Our target is a DUF3515 domain-containing protein from an unclassified Streptomyces: MSALLALAACSPGDSQARVDPPSTPPADIAGFCAALHKELPETVAGLARTPTEPESGLTAAWGGSAIVLRCGIPKPPKMADPKQEGVHVNDVAWLLEKLPGGEFRFTTGMRKAYTEVRVDREHATDAGMLVGLSDVIAKTVPEGISSY

Our starting binder is a nanobody, numbered sequentially along its chain: QVQLQESGGGLVQPGGSLRLSCAASGFTVMDYIMSWVRQAPGEGREWVSYIKPRTDKTYYADSVKGRFTIARDNVKNTLYLLMDSLKSDDTAVYYCARMNLVDLSPGISAYTGVWGQGTQVTVSS

Modelled complex:
Amino acid sequence: MSALLALAACSPGDSQARVDPPSTPPADIAGFCAALHKELPETVAGLARTPTEPESGLTAAWGGSAIVLRCGIPKPPKMADPKQEGVHVNDVAWLLEKLPGGEFRFTTGMRKAYTEVRVDREHATDAGMLVGLSDVIAKTVPEGISSY
Amino acid sequence: QVQLQESGGGLVQPGGSLRLSCAASGFTVMDYIMSWVRQAPGEGREWVSYIKPRTDKTYYADSVKGRFTIARDNVKNTLYLLMDSLKSDDTAVYYCARMNLVDLSPGISAYTGVWGQGTQVTVSS
């Protein structure tokens, strides 16, 4: 008697991160995001790079979903808010937004593409974890005002 | 105390020109990133232009490039936005803004914006 094994294909949590890519950005922004993606570090805050699901040149993750990057998003509503708060890390301005559950969202400002980085509670201890990402953004995404 | 006061808005016909002024007190304009931000009715705020400290390097939104000029007068401690070839889409409240940086650690600074009360620009036939 042959037993049929049911194949339950479940992706392990730390093998891929579920990240919704932004809608396809304008061509110039897509170009900046492609350059950024090529230069992304293998580690952030001591966490290893995790492939994203779906696969996209606009997304990246580290430590499963602990740190999630999306490049080429539309301008966040709070980007030009008079009471905005943020940090400069190595000449890259980051808008700071506190999220429910102790997460933080950092979005680049004064760059021709908006790059969003969401960080879970355990890794949102200070902005120092943005140093490597800031260096890559400064190299690949020009200063200016995004068309998007 | 730190203050920004905008002036120079008004009603203008399409194709017209305006100069906005932002008088600053309590700080030296040359030492900060200074910017113009606008908000059209029912819309979010958007960056129009900014100027970097000391180097006079300037940046513009694509929608205003070639028509608007940001300028700084360090003697008068005043920021300007020179607007030419105005269009109905330029109708908005225009705000002058400064980035206020506070050092937290080497290479990392916190910031908050300091904003004026805004000046209305209306472009209508």

Let's begin with the site, which has two main parts. The nanobody's CDR3 runs alongside the target stretch from G86 to N90, pairing backbone to backbone through binder residues G107, S109 and Y111. Next door, CDR2 meets target loops carrying M110, E143, G144 and I145. The framework joins in too, with binder R45 and W115 resting against target A80 and P82.

We compare each mutant with the best design so far, which we'll call the baseline. Bear in mind that every structure is a computer prediction, and every effect is calculated from its interface rather than measured.

## Y111D

We start with Y111D, and predicted binding is reduced. The tyrosine lies across target G86, V87, H88 and W94, and hydrogen bonds to the backbones of G86 and W94. The mutant cannot be placed reliably, but a short, charged aspartate is probably a poor substitute for that broad ring.

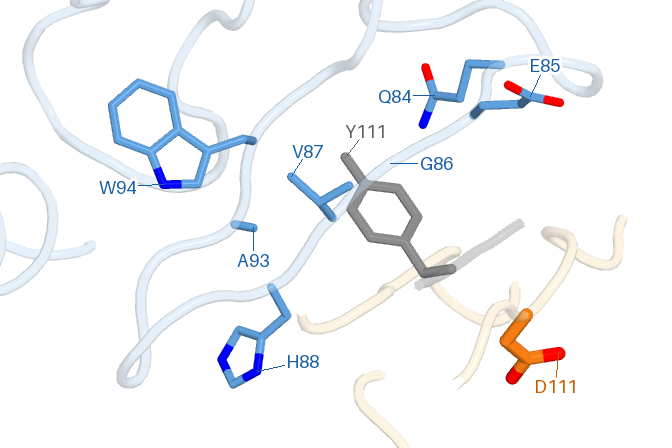
Y111D near target G86, V87, H88 and W94, with the old side chain in gray, the new one in orange and target residues in blue. These views use one predicted model apiece and draw its polar contacts as dashes; the discussion ignores those that don't recur across predictions.

## I108N

With I108N, the modelled interaction gets weaker. This CDR3 isoleucine sits against target V89 and A127, a small hydrophobic patch. We have no dependable position for the asparagine, though a polar amide would presumably find little to pair with on those side chains.

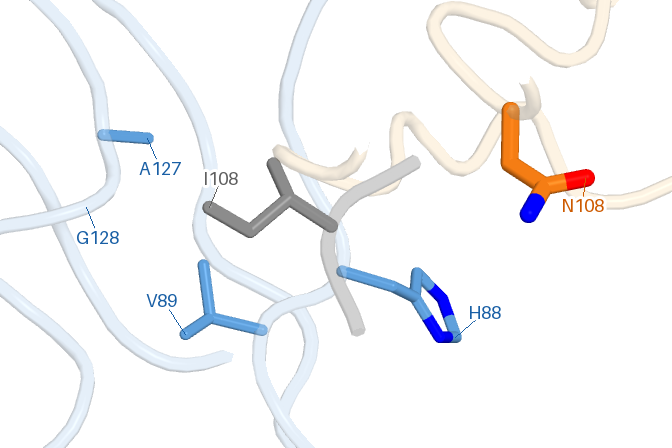
I108N overlaid on the baseline pose, near target V89 and A127.

## M99V+G107F

M99V+G107F is expected to be a weaker binder. In the baseline, binder M99 touches target M110, and binder G107 makes a backbone hydrogen bond with target N90. Valine may fall short, or phenylalanine may crowd the paired backbones. With two swaps and an uncertain structure, we can't tell.

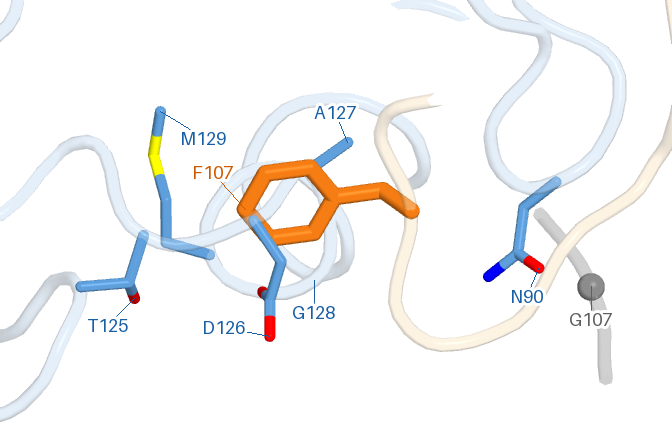
G107F superimposed on the baseline pose, near target N90, A127 and G128.

## Y50K+L101Y

Next comes Y50K+L101Y, which reduces predicted binding. Y50, in CDR2, lies against target M110, G144 and I145 and hydrogen bonds to the backbones of the first two. L101, in CDR3, leans on target H88. The mutant finds no convincing arrangement. Losing the ring at 50 is a plausible cause, but so is the extra bulk at 101.

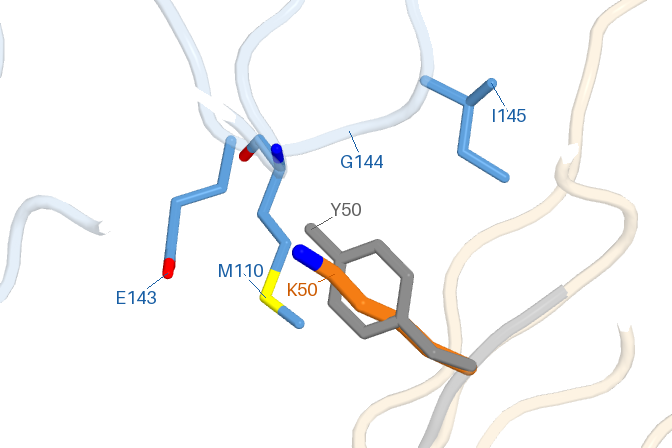
Y50K laid onto the baseline pose, beside target M110, E143, G144 and I145.

## I108L+Y111S

The modelled interaction weakens with I108L+Y111S. Leucine keeps the hydrophobic character facing target V89 and A127, while serine gives up the ring that covers target G86 to H88. Given Y111D, we might suspect the serine, but the mutant's placement is unresolved and neither swap is tested alone.

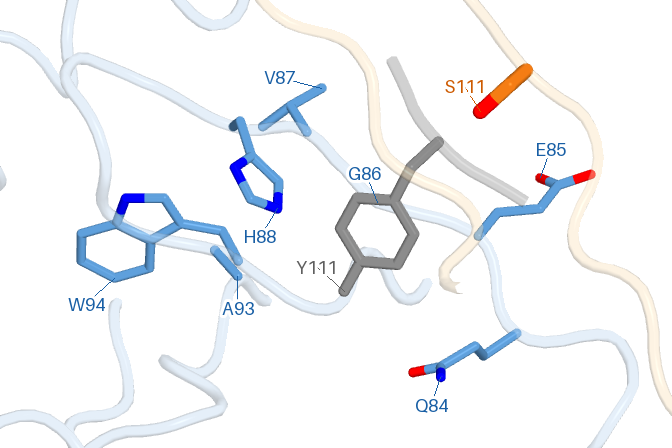
Y111S overlaid on the baseline pose, near target G86, V87, H88 and W94.

## Y50F+Y59M

For Y50F+Y59M, predicted binding is reduced. Phenylalanine keeps the ring at binder position 50 but lacks the hydroxyl for hydrogen bonding. Methionine replaces another CDR2 tyrosine, which rests on target E143 and G144 and hydrogen bonds to E143. Those polar links may matter, although there is no trustworthy mutant structure to check.

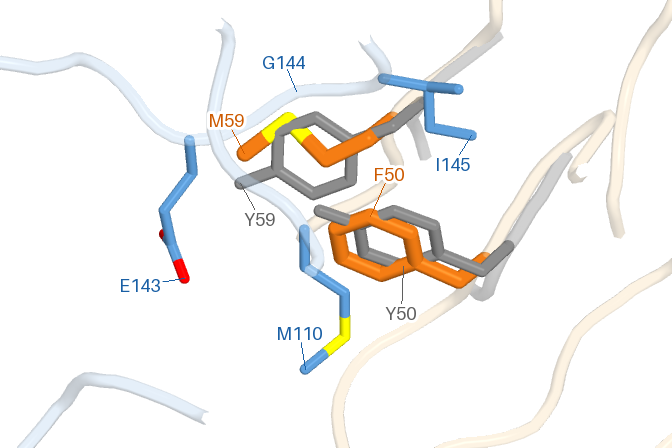
Y50F+Y59M beside target M110, E143, G144 and I145.

## I33W+Y50D

I33W+Y50D gives what we expect to be a weaker binder. Both I33, in CDR1, and Y50, in CDR2, touch target M110 in the baseline. How the mutant would sit is unclear. Aspartate could bring an unwelcome negative charge near target E143, and tryptophan could be too large.

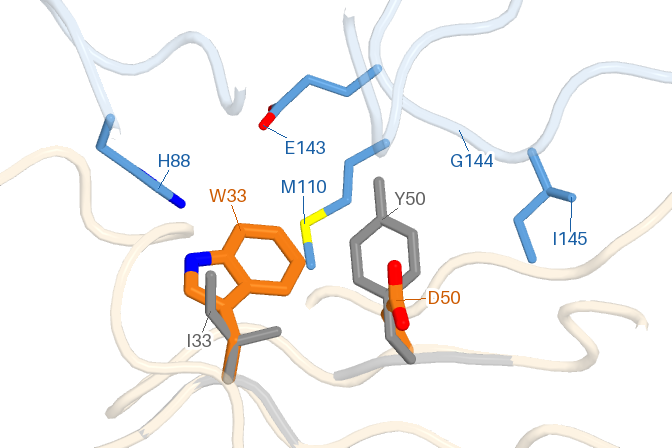
I33W+Y50D superimposed on the baseline pose, near target H88, M110, E143 and I145.

## D103P

Now take D103P: the modelled interaction gets much stronger, and this becomes our baseline. Neither aspartate nor proline keeps up any contact with the target here, so contacts don't explain the gain. Proline restricts the backbone and may hold CDR3 in a suitable shape. Removing the charge could also help.

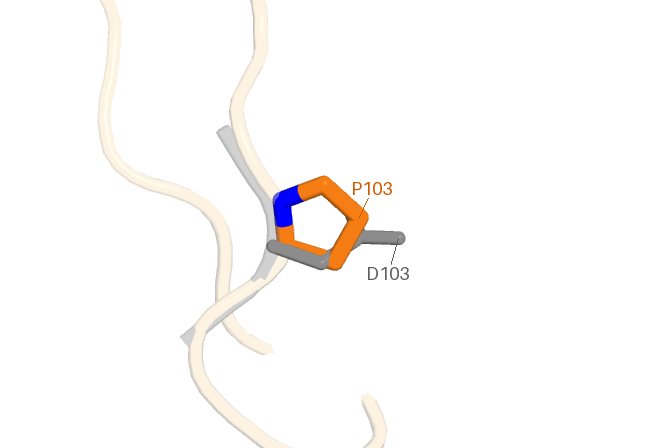
D103P, with no target residue close enough to be drawn.

## A110H

Adding A110H improves predicted binding, and we carry it forward with D103P. The alanine in CDR3 only grazes target G86 and V87, whereas histidine hydrogen bonds to target E85. A longer, polar side chain seems to suit this spot beside an acidic residue.

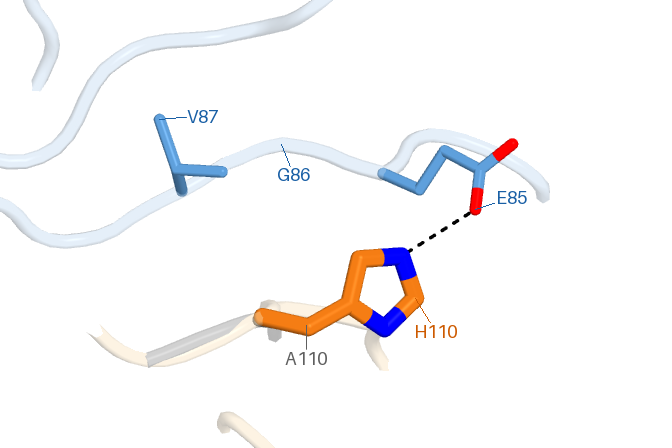
A110H beside target E85, G86 and V87.

## I33T+H110R

I33T+H110R leaves predicted binding essentially unchanged, so the baseline stays. Threonine only brushes target M110, and arginine gives up the bond to target E85 for a glancing touch on G86 and V87. Meanwhile, the hydrogen bond to target E143 passes from binder Y59 to Y50. Notice that the E85 bond disappears at no net cost, so it may not be the whole explanation for A110H.

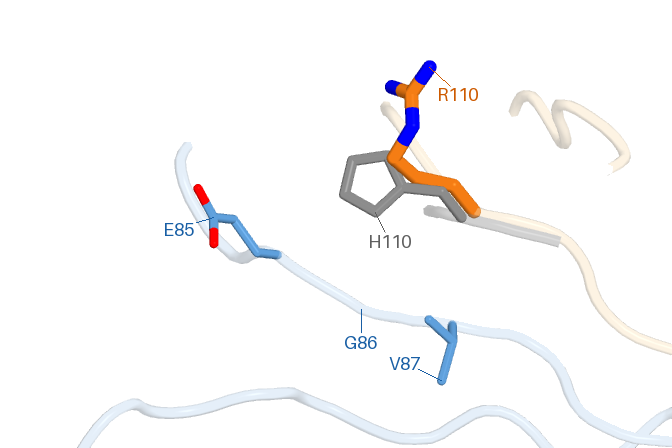
H110R near target E85, G86 and V87.

## Y50H+Y59R

Y50H+Y59R is expected to be a much weaker binder. It removes both tyrosines that cover target E143 to I145, and no reliable complex emerges. You might think arginine would suit E143, but any attraction apparently fails to make up for what is lost. The baseline has changed, so we can't rank this drop directly against the earlier Y50 mutants.

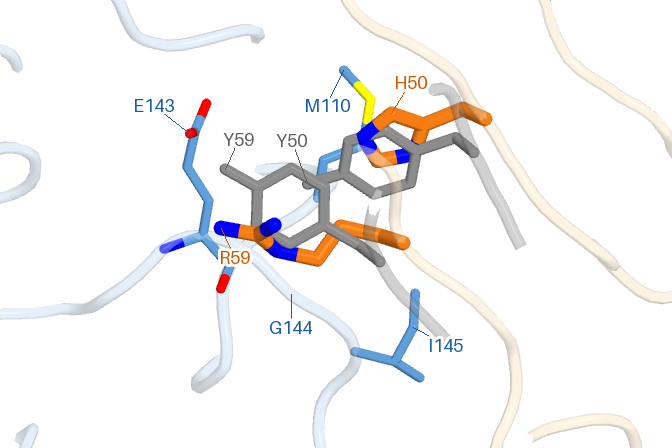
Y50H+Y59R beside target M110, E143, G144 and I145.

## L101E+G113Y

With L101E+G113Y, predicted binding is greatly improved, and both CDR3 swaps join the baseline. Glutamate keeps leucine's contact with target H88 and adds a hydrogen bond to it. Tyrosine settles against target Q84, where glycine only skims P82 and Q84.

The framework contacts shift as well. Binder W115 regains its hydrogen bond to the backbone of target P82 while leaving A80 and D81, and binder W47 also leaves target A80. A polar partner for the histidine and more surface against the glutamine could both contribute, and we can't divide the credit.

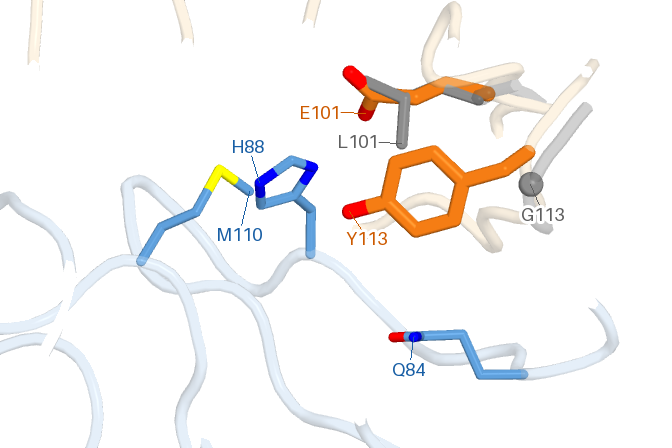
L101E+G113Y near target Q84, H88 and M110.

## H110R

On its own, H110R leaves the modelled interaction about as strong as before, and we keep histidine. This time arginine forms a salt bridge with target E85, replacing histidine's hydrogen bond and close packing. Binder W47 also picks up a hydrogen bond to the backbone of target M79. Either side chain seems to serve here.

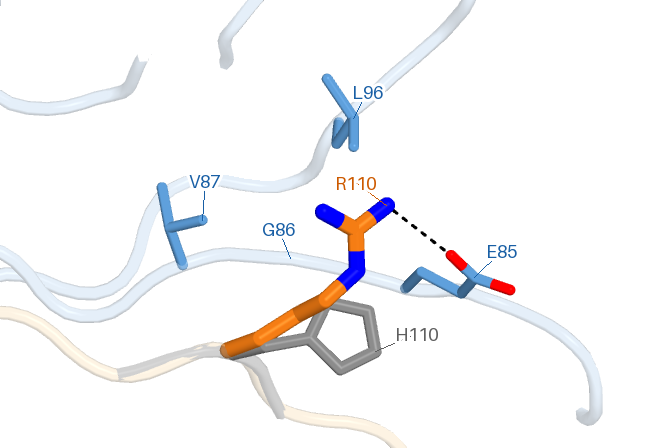
H110R beside target E85, G86, V87 and L96.

## Y59H

Predicted binding is about the same with Y59H, so tyrosine stays. Histidine still rests on target E143 and G144, but without the hydrogen bond to E143. That suggests a ring is enough at binder position 59, and it shifts some suspicion toward Y50 in the earlier double mutants.

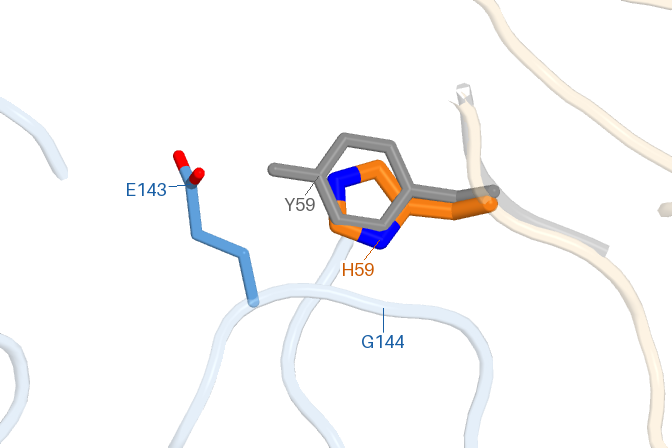
Y59H beside target E143 and G144.

## I33Y

I33Y is expected to bind about as well as the baseline, and isn't carried forward. Tyrosine keeps the contact with target M110 and also reaches H88, while binder K52 gains a salt bridge with target D91. Extra contacts, then, don't necessarily add up to a predicted gain.

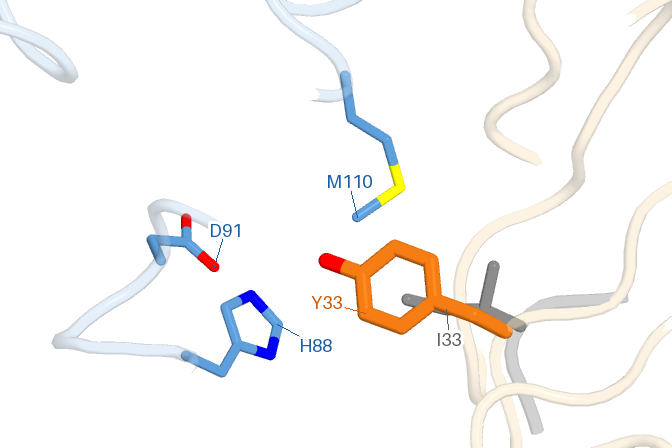
I33Y near target H88, D91 and M110.

## I33V

With I33V, the modelled interaction hardly changes, and isoleucine stays. The shorter valine only just reaches target M110, and binder E101 loses its packing against target H88. Together with threonine and tyrosine, this suggests that binder position 33 is fairly tolerant.

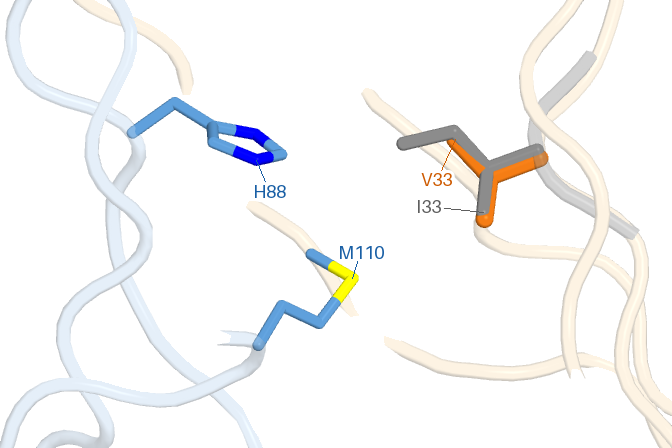
I33V near target H88 and M110.

## What this target wants

Our best design is L101E+D103P+A110H+G113Y, expected to be a much stronger binder than the start: QVQLQESGGGLVQPGGSLRLSCAASGFTVMDYIMSWVRQAPGEGREWVSYIKPRTDKTYYADSVKGRFTIARDNVKNTLYLLMDSLKSDDTAVYYCARMNEVPLSPGISHYTYVWGQGTQVTVSS

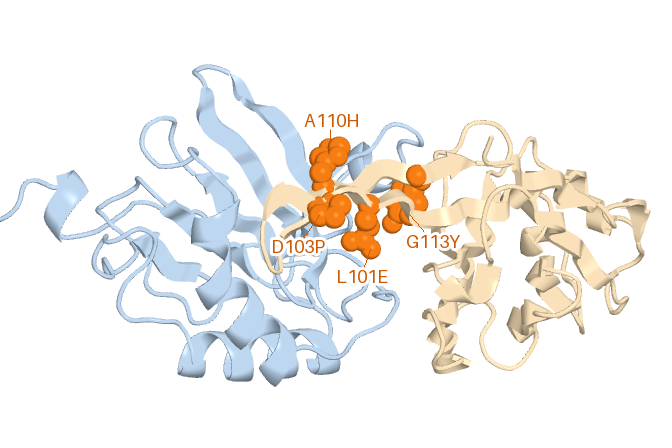
The whole final complex, with the target in pale blue, the binder in pale orange and the side chains of L101E+D103P+A110H+G113Y as orange spheres.

So what do we take away from this confidently predicted interface? The predictions favor a CDR3 that pairs with the backbone of target G86 to N90, with hydrophobic I108 against target V89 and A127, and aromatic Y111 against target V87 and W94. In CDR2, they favor keeping Y50 over target M110, G144 and I145. Every mutant that replaces it fares worse, though each carries a second swap. Beside it, binder K52 and a ring at 59 meet target E143.

The predicted gains all come from CDR3: proline at 103, away from the target; histidine at 110 beside target E85, where arginine does about as well; and glutamate at 101 together with tyrosine at 113, facing target H88 and Q84. Binder position 33 offers latitude but no clear gain. What the predictions advise against is putting a small polar residue at binder position 111, making 108 polar, or replacing both CDR2 tyrosines at 50 and 59 at once.